# Shaping a minibinder for the acetyltransferase YpeA

This site on YpeA, an acetyltransferase from Clostridia, poses a mixed chemical problem. The edge of a strand offers backbone hydrogen bonds, while aromatic, aliphatic and charged side chains lie close together around it. The starting minibinder meets this surface with a strand, a helix and an N-terminal loop.

Target sequence: MIIRQMDINDYEEILKLWTEVPNVESNQLQSKDKLERFLRKNSSYNLVCQVNNKIIGTLLCGSDGQRAHIYHLAIREDYRSKETESYMINELIRKLKKDGVEECSLFVRDYNYEEQDFWITEGWKESRELLIFSRKL

Starting binder: SPRRDARFIIIVEHRGDRVTVTAIDRGGGPPDAAAETVPAEDFDEFVFFTIMYRLIDLLRARRQ

Modelled complex:
């Protein structure tokens, strides 16, 4: 199992993974140009997990140098385990700490109790400070 | 819902070719708000995160 920086040449394999994993809804995921722009802005914190030279997991994260935010953690179903997800998260945290980033956050939908429990078990704390609404006019 | 007591309400509005992000601070005294508008073609998850925290930091500074 190898965790490495995501590269734009991974796009086609990543897109295939993202279409197979439920609840992947990022606009960056649907356009090579958009993903390339995101990777240029956040080159160090976007990771792939490989087994037998196949990408089985992806993690997208951006940072402004002070705060970081995880947008996706997607693992192919047959490789989903606490150990696999924890490896990717721990590699990200190591990189963020090395760069002096002070905090890392993510959003979890309020109805997704399984995902909430996962992050709590990983040692993350719920923040009750924010509520986000969106609409198109 | 237990989440209704959040200090900051973030509203994202897509209006044609523009997106407005509004942060509302419900902490302590009278409500306060700040907003930023960007072209929709520039708006992505990273830009949203950046704008959101810029507005939150501004609103926190106003209450000091």
């Amino acid at each position: 199992m190898i965790i490495r920086q995501m590269d734009i040449n991974d796009y086609e394999e990543i897109l295939k993974l993202w279409t197979e994993v439920p609840n992947v809804e990022s606009n960056q995921l649907q356009s090579k140009d958009k993903l390339e722009r995101f990777l240029r802005k956040n080159s160090s914190y976007n990771l792939v997990c490989q087994v037998n030279n196949k990408i089985i997991g992806t993690l997208l994260c951006g940072s402004d140098g002070q705060r970081a935010h995880i947008y996706h953690l997607a693992i192919r179903e047959d490789y989903r385990s606490k150990e696999t997800e924890s490896y990717m998260i721990n590699e990200l945290i190591r990189k963020l700490k090395k760069d002096g980033v002070e905090e890392c956050s993510l959003f979890v939908r309020d109805y997704n109790y399984e995902e909430q429990d996962f992050w709590i078990t990983e040692g993350w704390k719920e923040s009750r400070e924010l509520l986000i609404f969106s609409r198109k006019l | 819902s237990p989440r209704r007591d959040a200090r900051f309400i973030i509203i994202v509005e897509h209006r044609g070719d523009r997106v407005t992000v509004t942060a509302i601070d419900r902490g302590g005294g009278p409500p306060d708000a700040a907003a930023e508008t960007v072209p929709a073609e520039d708006f992505d998850e990273f830009v949203f995160f950046t704008i959101m925290y810029r507005l939150i930091d501004l609103l926190r500074a106003r209450r000091q």

Every structure and binding outcome here is a prediction, with no affinity measurement behind it. All changes are made to the binder, and each variant is compared with the parent sequence, meaning the best design up to that point.

## Val12→Ser and Glu13→Asp

Q: In the binder's strand, Val12 rests against target Ser134, and Glu13 forms a salt bridge with target Arg135. Are these changes predicted to enhance, reduce or preserve affinity?

A: They reduce predicted affinity, so the starting design remains the parent sequence. Ser12 keeps the backbone pairing and hydrogen-bonds to target Ser134, but Asp13 loses the salt bridge, probably because it is shorter. Either change could contribute.

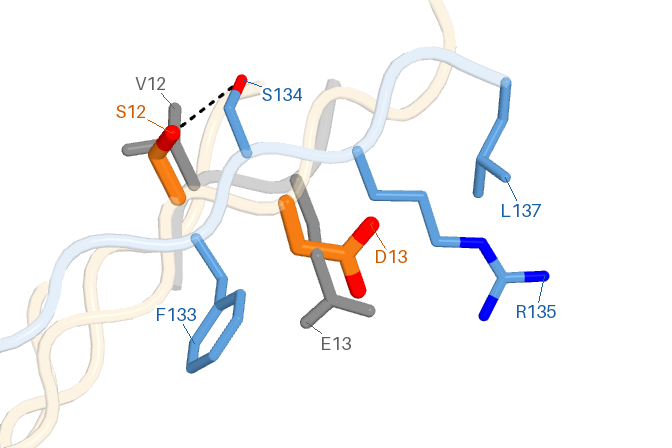
Val12→Ser and Glu13→Asp, with old side chains in gray, new ones in orange, and target Phe133, Ser134, Arg135 and Leu137 in blue. Each close-up shows one of several predicted models, with close polar atoms joined by dashes; the description keeps to bonds found in a majority of the models.

## Ala6→Ile, Arg15→Tyr and Glu45→Asn

Q: Loop residue Ala6 touches target Leu130, strand residue Arg15 target Leu137, and helix residue Glu45 target Tyr71. Imagine all three changed: how would predicted affinity compare?

A: Predicted affinity is lower. Tyr15 and Asn45 keep those partners, while Ile6 spreads across target Glu129, Leu130 and Leu131. Binder Ile9 loses contact with that last leucine, but no cause stands out.

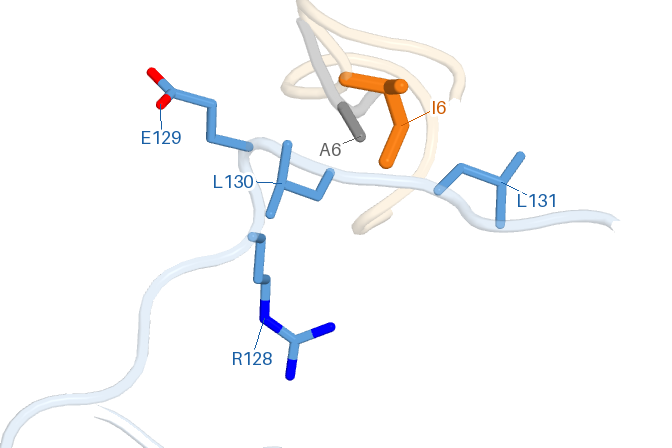
Ala6→Ile beside target Arg128, Glu129, Leu130 and Leu131.

## Pro2→Gln and Asp57→Tyr

Q: Loop residue Pro2 lies against target Arg128, and helix residue Asp57 pairs with target Arg67. Is this variant predicted to bind less well than the parent sequence?

A: Yes, weaker binding is predicted. Gln2 adds a hydrogen bond to target Arg128, but Tyr57 finds no lasting partner. The lost salt bridge plausibly outweighs the gain.

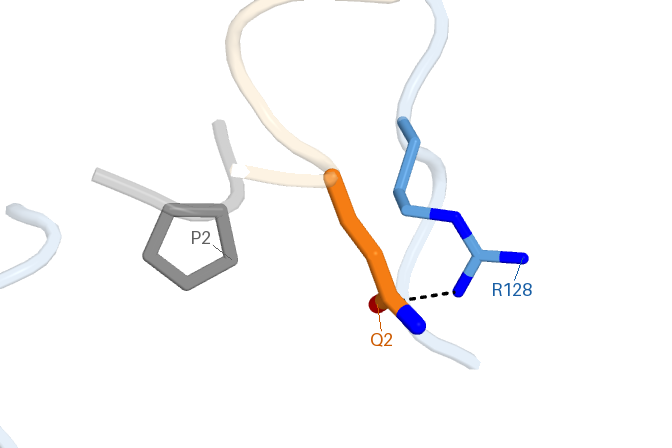
Pro2→Gln beside target Arg128.

## Glu13→Arg, Glu45→Asp and Asp57→Phe

Q: Binder Glu13 and Asp57 form salt bridges with target Arg135 and Arg67, and binder Glu45 touches target Tyr71. Do these changes tighten or loosen the modelled complex?

A: They loosen it greatly, and the binder can no longer be placed reliably. New contacts are therefore unknown, but removing both acidic partners and bringing a positive charge near target Arg135 is a likely cause.

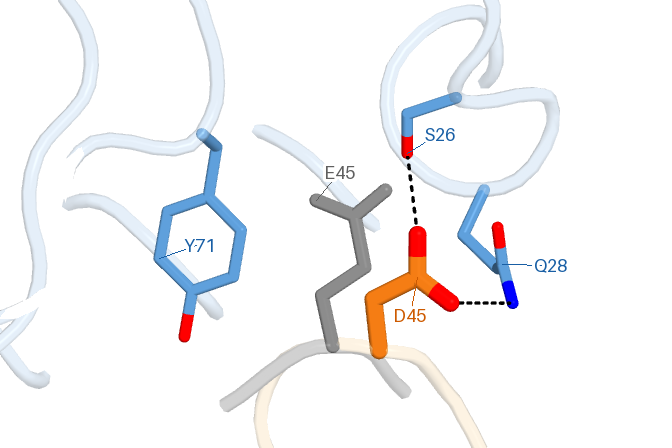
Glu45→Asp with target Ser26, Gln28 and Tyr71.

## Ala6→Val and Phe46→Glu

Q: Binder Ala6 touches target Leu130, while helix residue Phe46 nestles among target Phe38, Gly62, Ser63 and Tyr71. Is the variant predicted to be affinity-enhancing, affinity-reducing or neutral?

A: It is predicted to be affinity-reducing. Val6 adds contact with target Leu131. Glu46 gains a salt bridge to target Lys41 but retains only Phe38 of its old partners, suggesting that a carboxylate fills this pocket less well than a ring.

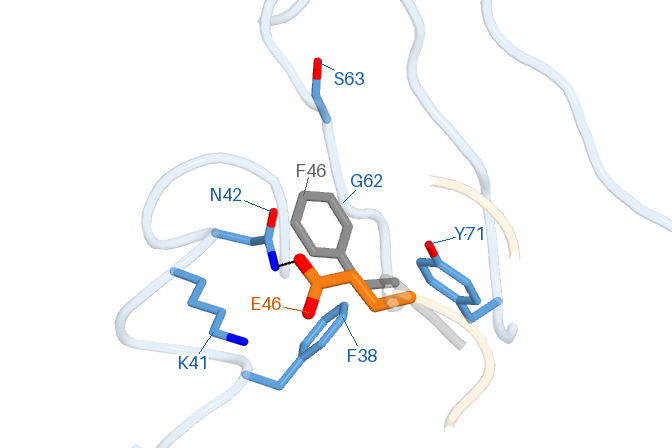
Phe46→Glu among target Phe38, Lys41, Gly62, Ser63 and Tyr71.

## Phe46→His and Thr50→Leu

Q: Binder Phe46 occupies that same pocket, while Thr50, a helical turn away, has no consistent partner. With both changed, how would computed affinity compare?

A: Predicted affinity is higher, and this variant becomes the parent sequence. His46 preserves the ring contacts and hydrogen-bonds to target Tyr71, while Leu50 reaches target Asp64. A polar ring and broader packing could both help, and their effects cannot be separated.

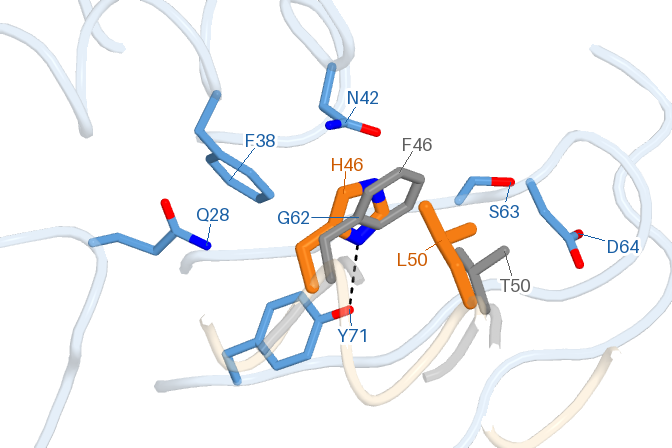
Phe46→His and Thr50→Leu with target Phe38, Gly62, Ser63, Asp64 and Tyr71.

## Arg7→Lys, Glu45→Arg and Phe49→Tyr

Q: Loop residue Arg7 pairs its backbone with target Glu129. In the helix, Glu45 contacts target Ser26, Gln28 and Tyr71, and Phe49 lies among target Ser63, Arg67, Ala68, His69 and Tyr71. Is this variant expected to bind less well?

A: Yes, weaker binding is expected. Lys7 keeps the pairing, and Arg45 and Tyr49 hydrogen-bond to the target backbone at Glu25 and Ala68, respectively. They give up contacts that include target Ser26 and Ser63, so the new bonds may not repay a poorer fit.

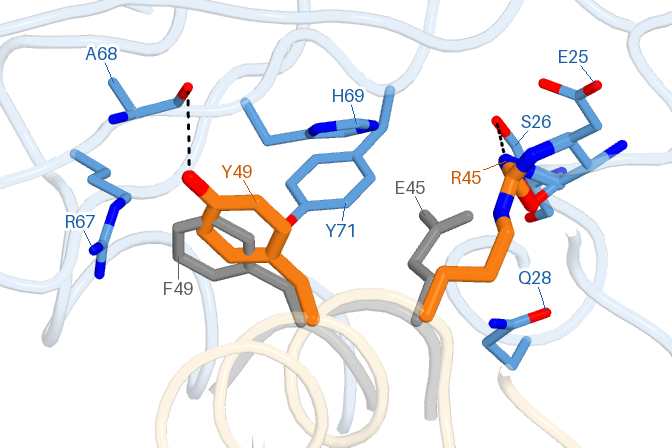
Phe49→Tyr and Glu45→Arg with target Glu25, Ser26, Arg67, Ala68, His69 and Tyr71.

## Ile11→Val, Glu13→Tyr and Phe49→Leu

Q: Strand residue Ile11 grazes target Phe133, binder Glu13 pairs with target Arg135, and binder Phe49 fills the pocket around target Ala68. Does the modelled complex tighten or loosen?

A: It loosens greatly. Val11 stays peripheral, Tyr13 trades the salt bridge for contact with target Leu137, and Leu49 reaches target Phe107 but leaves Ser63, Arg67 and Ala68. Losing both the charge pair and the broad ring probably accounts for the drop.

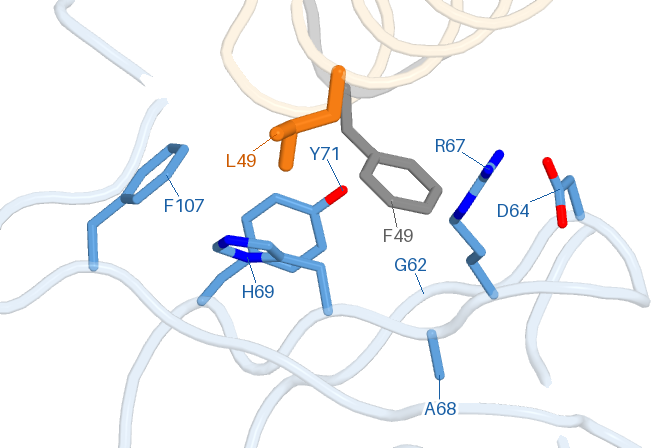
Phe49→Leu with target Arg67, Ala68, His69, Tyr71 and Phe107.

## Arg3→Ser, Ile9→Thr and Glu45→Ser

Q: Loop residue Arg3 has no stable partner, strand residue Ile9 touches target Leu131 and Phe133, and binder Glu45 contacts target Ser26, Gln28 and Tyr71. Do these changes enhance, reduce or preserve predicted affinity?

A: Predicted affinity is about the same, and the parent sequence stays. Ser3 picks up target Leu131, Thr9 keeps only target Phe133, and Ser45 only target Tyr71. The glutamate's hydrogen bond to target Ser26 appears dispensable.

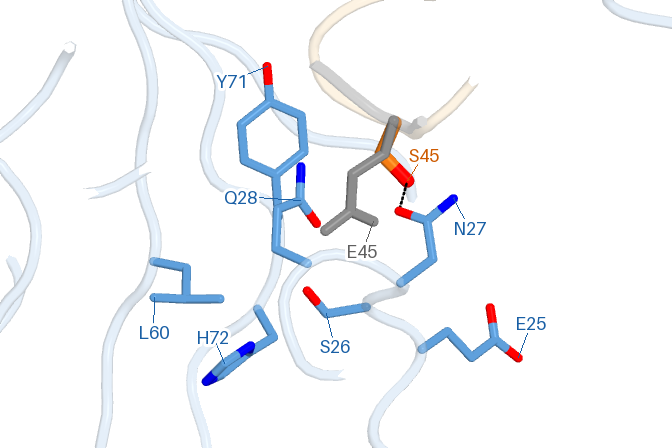
Glu45→Ser near target Ser26, Gln28 and Tyr71.

## His14→Glu and Glu45→Met

Q: Strand residue His14 bonds to the target backbone and leans on target Lys136, while binder Glu45 hydrogen-bonds to target Ser26. Imagine both replaced: how would modelled affinity compare?

A: Predicted affinity is comparable, so neither change is kept. Glu14 preserves the old contacts. Met45 touches target Leu29 and Tyr71 and bonds through its backbone to target Gln28, perhaps giving gains and losses that balance.

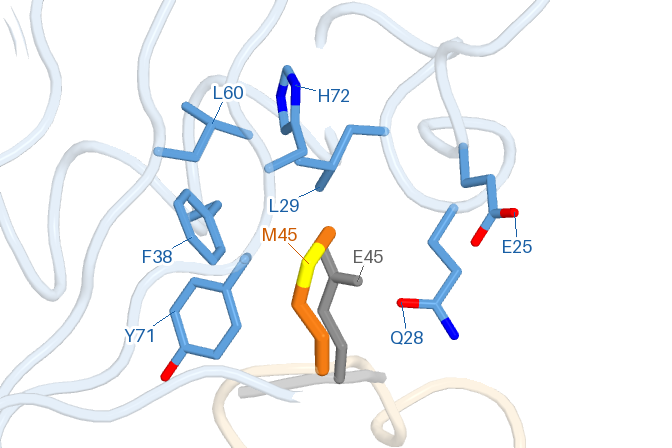
Glu45→Met with target Gln28, Leu29, Phe38 and Tyr71.

## Arg4→Lys and Arg60→Lys

Q: Loop residue Arg4 skims target Leu131, and helix residue Arg60 pairs with target Glu129 close to target Arg67. Is weaker binding predicted for this variant?

A: No, comparable binding is predicted, and the parent sequence stays. Lys4 has no regular partner, and Lys60 sheds both the salt bridge and the like-charge encounter, effects that may cancel.

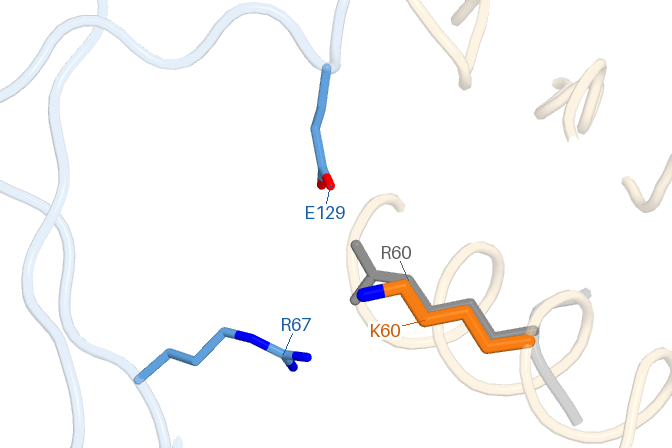
Arg60→Lys with target Arg67 and Glu129.

## Arg7→His, Glu13→Gln and Asp44→Tyr

Q: Binder Arg7 bonds to the backbone of target Glu129, and binder Glu13 pairs with target Arg135. Loop residue Asp44 touches target Asn27 and hydrogen-bonds to target Gln28. Do the changes tighten or loosen the modelled complex?

A: They loosen it. His7 keeps the backbone bond, but Gln13 loses the salt bridge, and Tyr44 lies against target Asn27 and Gln28 without hydrogen bonding. Glutamine matches glutamate in length, which hints that charge matters at position 13.

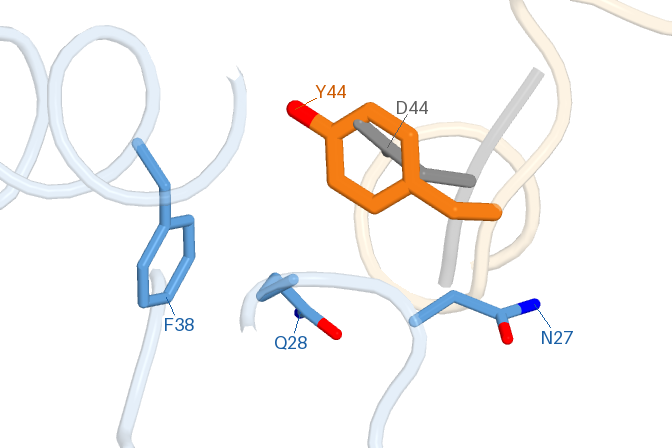
Asp44→Tyr with target Asn27, Gln28 and Phe38.

## Ile11→Val and Phe43→Tyr

Q: Strand residue Ile11 lightly contacts target Phe133, as loop residue Phe43 does target Asn27. Is this variant predicted to be affinity-enhancing, affinity-reducing or neutral?

A: It is predicted to be neutral and is not carried forward. Both new side chains remain at the fringe, where conservative changes probably matter little.

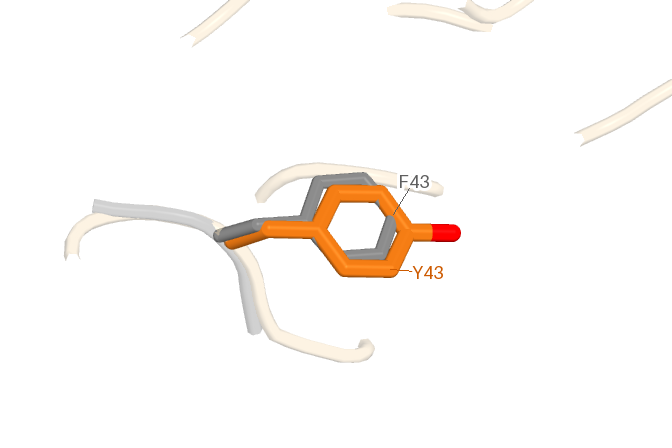
Phe43→Tyr, with no target residue near enough to draw.

## Arg4→Leu and Asp5→Leu

Q: In the binder's loop, Arg4 brushes target Leu131 and Asp5 brushes target Arg128. How would computed affinity compare with leucine at both positions?

A: Predicted affinity is roughly unchanged, and the parent sequence stays. Neither leucine settles against the target, so their hydrophobic surface presumably goes unused.

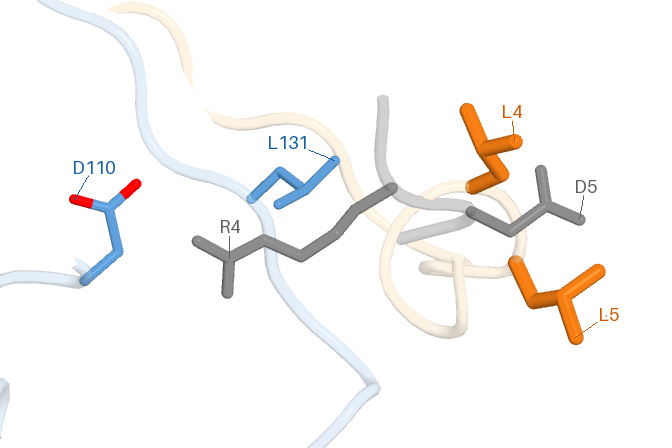
Asp5→Leu and Arg4→Leu with target Asp110 and Leu131.

## Arg3→Tyr, Arg4→Asp and Glu45→Met

Q: Binder Arg3 lacks a stable partner, Arg4 skims target Leu131, and binder Glu45 contacts target Ser26, Gln28 and Tyr71. Would this variant be expected to bind less well?

A: No, better binding is expected, and it becomes the parent sequence. Tyr3 covers target Leu131 and Phe133, Asp4 stays free, and Met45 fits against target Gln28, Leu29 and Tyr71. Binder Asp44 also gains a salt bridge to target Lys41. Since Met45 gives no net gain alongside Glu14, the tyrosine's hydrophobic contact may contribute, though no variant isolates it.

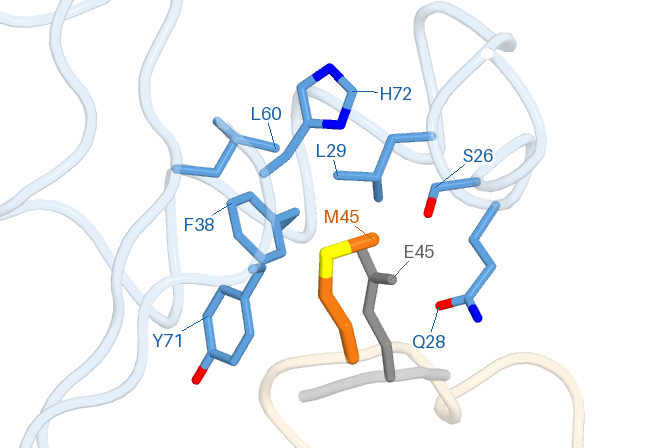
Glu45→Met with target Ser26, Gln28, Leu29 and Tyr71.

## Ala6→Phe, Asp44→Ser and Met45→Trp

Q: In the binder, Ala6 touches target Leu130 and Leu131, Asp44 pairs with target Lys41, and Met45 meets target Gln28, Leu29 and Tyr71. Does the modelled complex tighten or loosen?

A: It loosens. Phe6 extends to target Arg128 and Glu129, Ser44 swaps its salt bridge for contact with target Gln28, and Trp45 shifts from target Leu29 toward Glu25 and Phe107. The lost charge pair or an awkwardly bulky ring may be responsible.

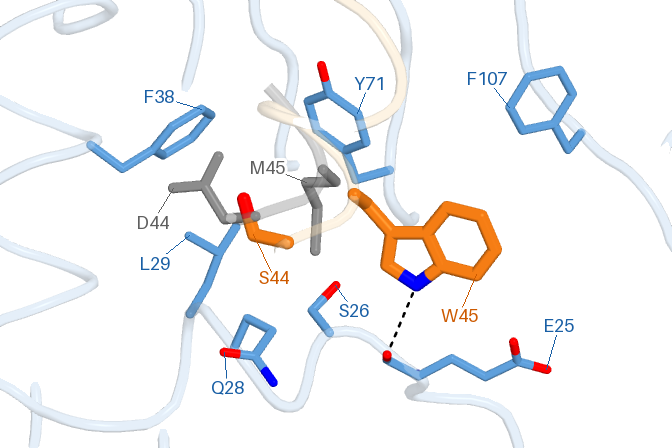
Met45→Trp and Asp44→Ser with target Glu25, Gln28, Leu29, Tyr71 and Phe107.

## Ala6→Gly, Ile9→Thr and Glu41→Gln

Q: Binder Ala6 touches target Leu130 and Leu131, binder Ile9 touches target Leu131 and Phe133, and loop residue Glu41 grazes target Arg37. Do these changes enhance, reduce or preserve predicted affinity?

A: They reduce predicted affinity. Gly6 bonds to the backbone of target Arg128, Thr9 keeps only target Phe133, Gln41 is unengaged, and binder Tyr3 loses its hydrophobic contacts. Because Thr9 also occurs in a neutral variant, a loop rearranged by glycine is a plausible cause.

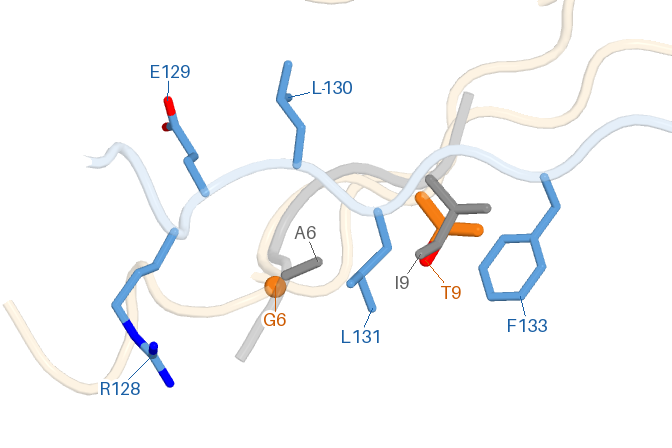
Ala6→Gly and Ile9→Thr with target Arg128, Leu130, Leu131 and Phe133.

## Pro2→Arg and Met52→Leu

Q: Binder Pro2 just reaches target Leu131, and helix residue Met52 lies against target Phe107 and Leu130. Imagine both changed: how would modelled affinity compare?

A: Predicted affinity is higher, and this variant becomes the parent sequence. Arg2 forms a salt bridge with target Glu126 and rests on target Leu131, though near the like charge of target Arg128. Leu52 keeps target Phe107, while binder Ile10 and Ile56 take up target Leu130. The charge pair, the repacking or both may help.

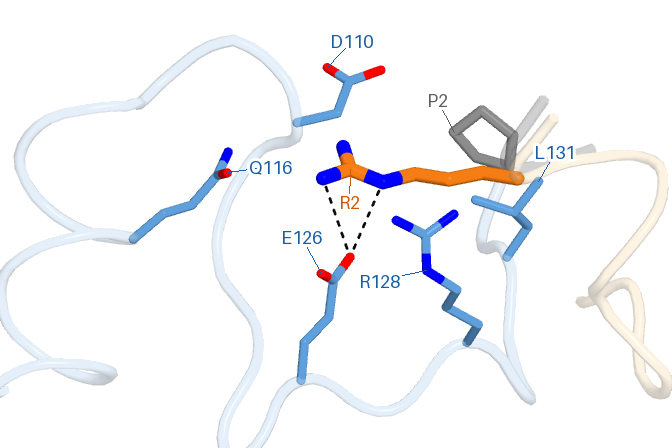
Pro2→Arg with target Glu126, Arg128 and Leu131.

## Glu13→Arg, Met45→Pro and Phe49→Leu

Q: Binder Glu13 pairs with target Arg135, binder Met45 spans target Glu25, Gln28, Leu29, Phe38 and Tyr71, and binder Phe49 fills the pocket around target Ala68. Is this variant expected to bind less well than the parent sequence?

A: Yes, far weaker binding is predicted. Arg13 loses the salt bridge, and neighbouring His14 loses its backbone bonds to the target. Pro45 gives up target Glu25 and Phe38, and Leu49 touches only target His69, Tyr71 and Phe107. Strand and helix probably both suffer.

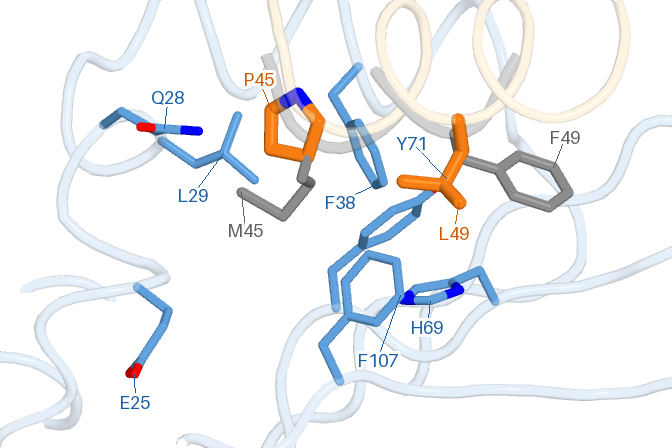
Phe49→Leu and Met45→Pro with target Gln28, Leu29, His69, Tyr71 and Phe107.

## What this target wants from a binder

The best design carries Pro2→Arg, Arg3→Tyr, Arg4→Asp, Glu45→Met, Phe46→His, Thr50→Leu and Met52→Leu. Its interface is confidently modelled, and it is predicted to bind far better than the starting design.

Final sequence: SRYDDARFIIIVEHRGDRVTVTAIDRGGGPPDAAAETVPAEDFDMHVFFLILYRLIDLLRARRQ

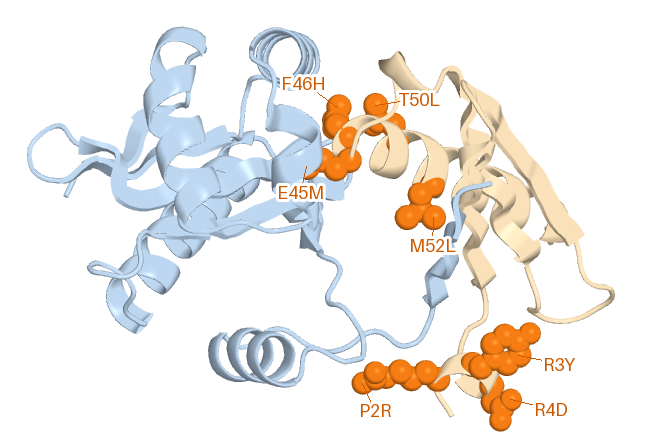
The final complex, with the target in pale blue, the binder in pale orange and the changed side chains as orange spheres.

The predictions favor a binder that pairs its backbone, from Arg7 to His14, with the target stretch from Glu129 to Leu137. Its helix does best with flexible methionine at 45 and a hydrogen-bonding histidine ring at 46, both beside target Tyr71, followed by phenylalanine at 49 and leucines at 50 and 52. Its N-terminal loop does best with arginine at 2 near target Glu126, tyrosine at 3 against target Leu131, and alanine at 6.

They also favor acids opposite the target's basic residues: binder Glu13, Asp44 and Asp57 face target Arg135, Lys41 and Arg67, respectively. Binder positions 4, 11 and 43 lie at the fringe and appear more tolerant.

Because the changes come in groups, each preference is an inference. With that caution, the predictions argue against removing those acids, replacing Ala6 or Phe49, putting glutamate at 46, or placing arginine, tryptophan or proline at 45.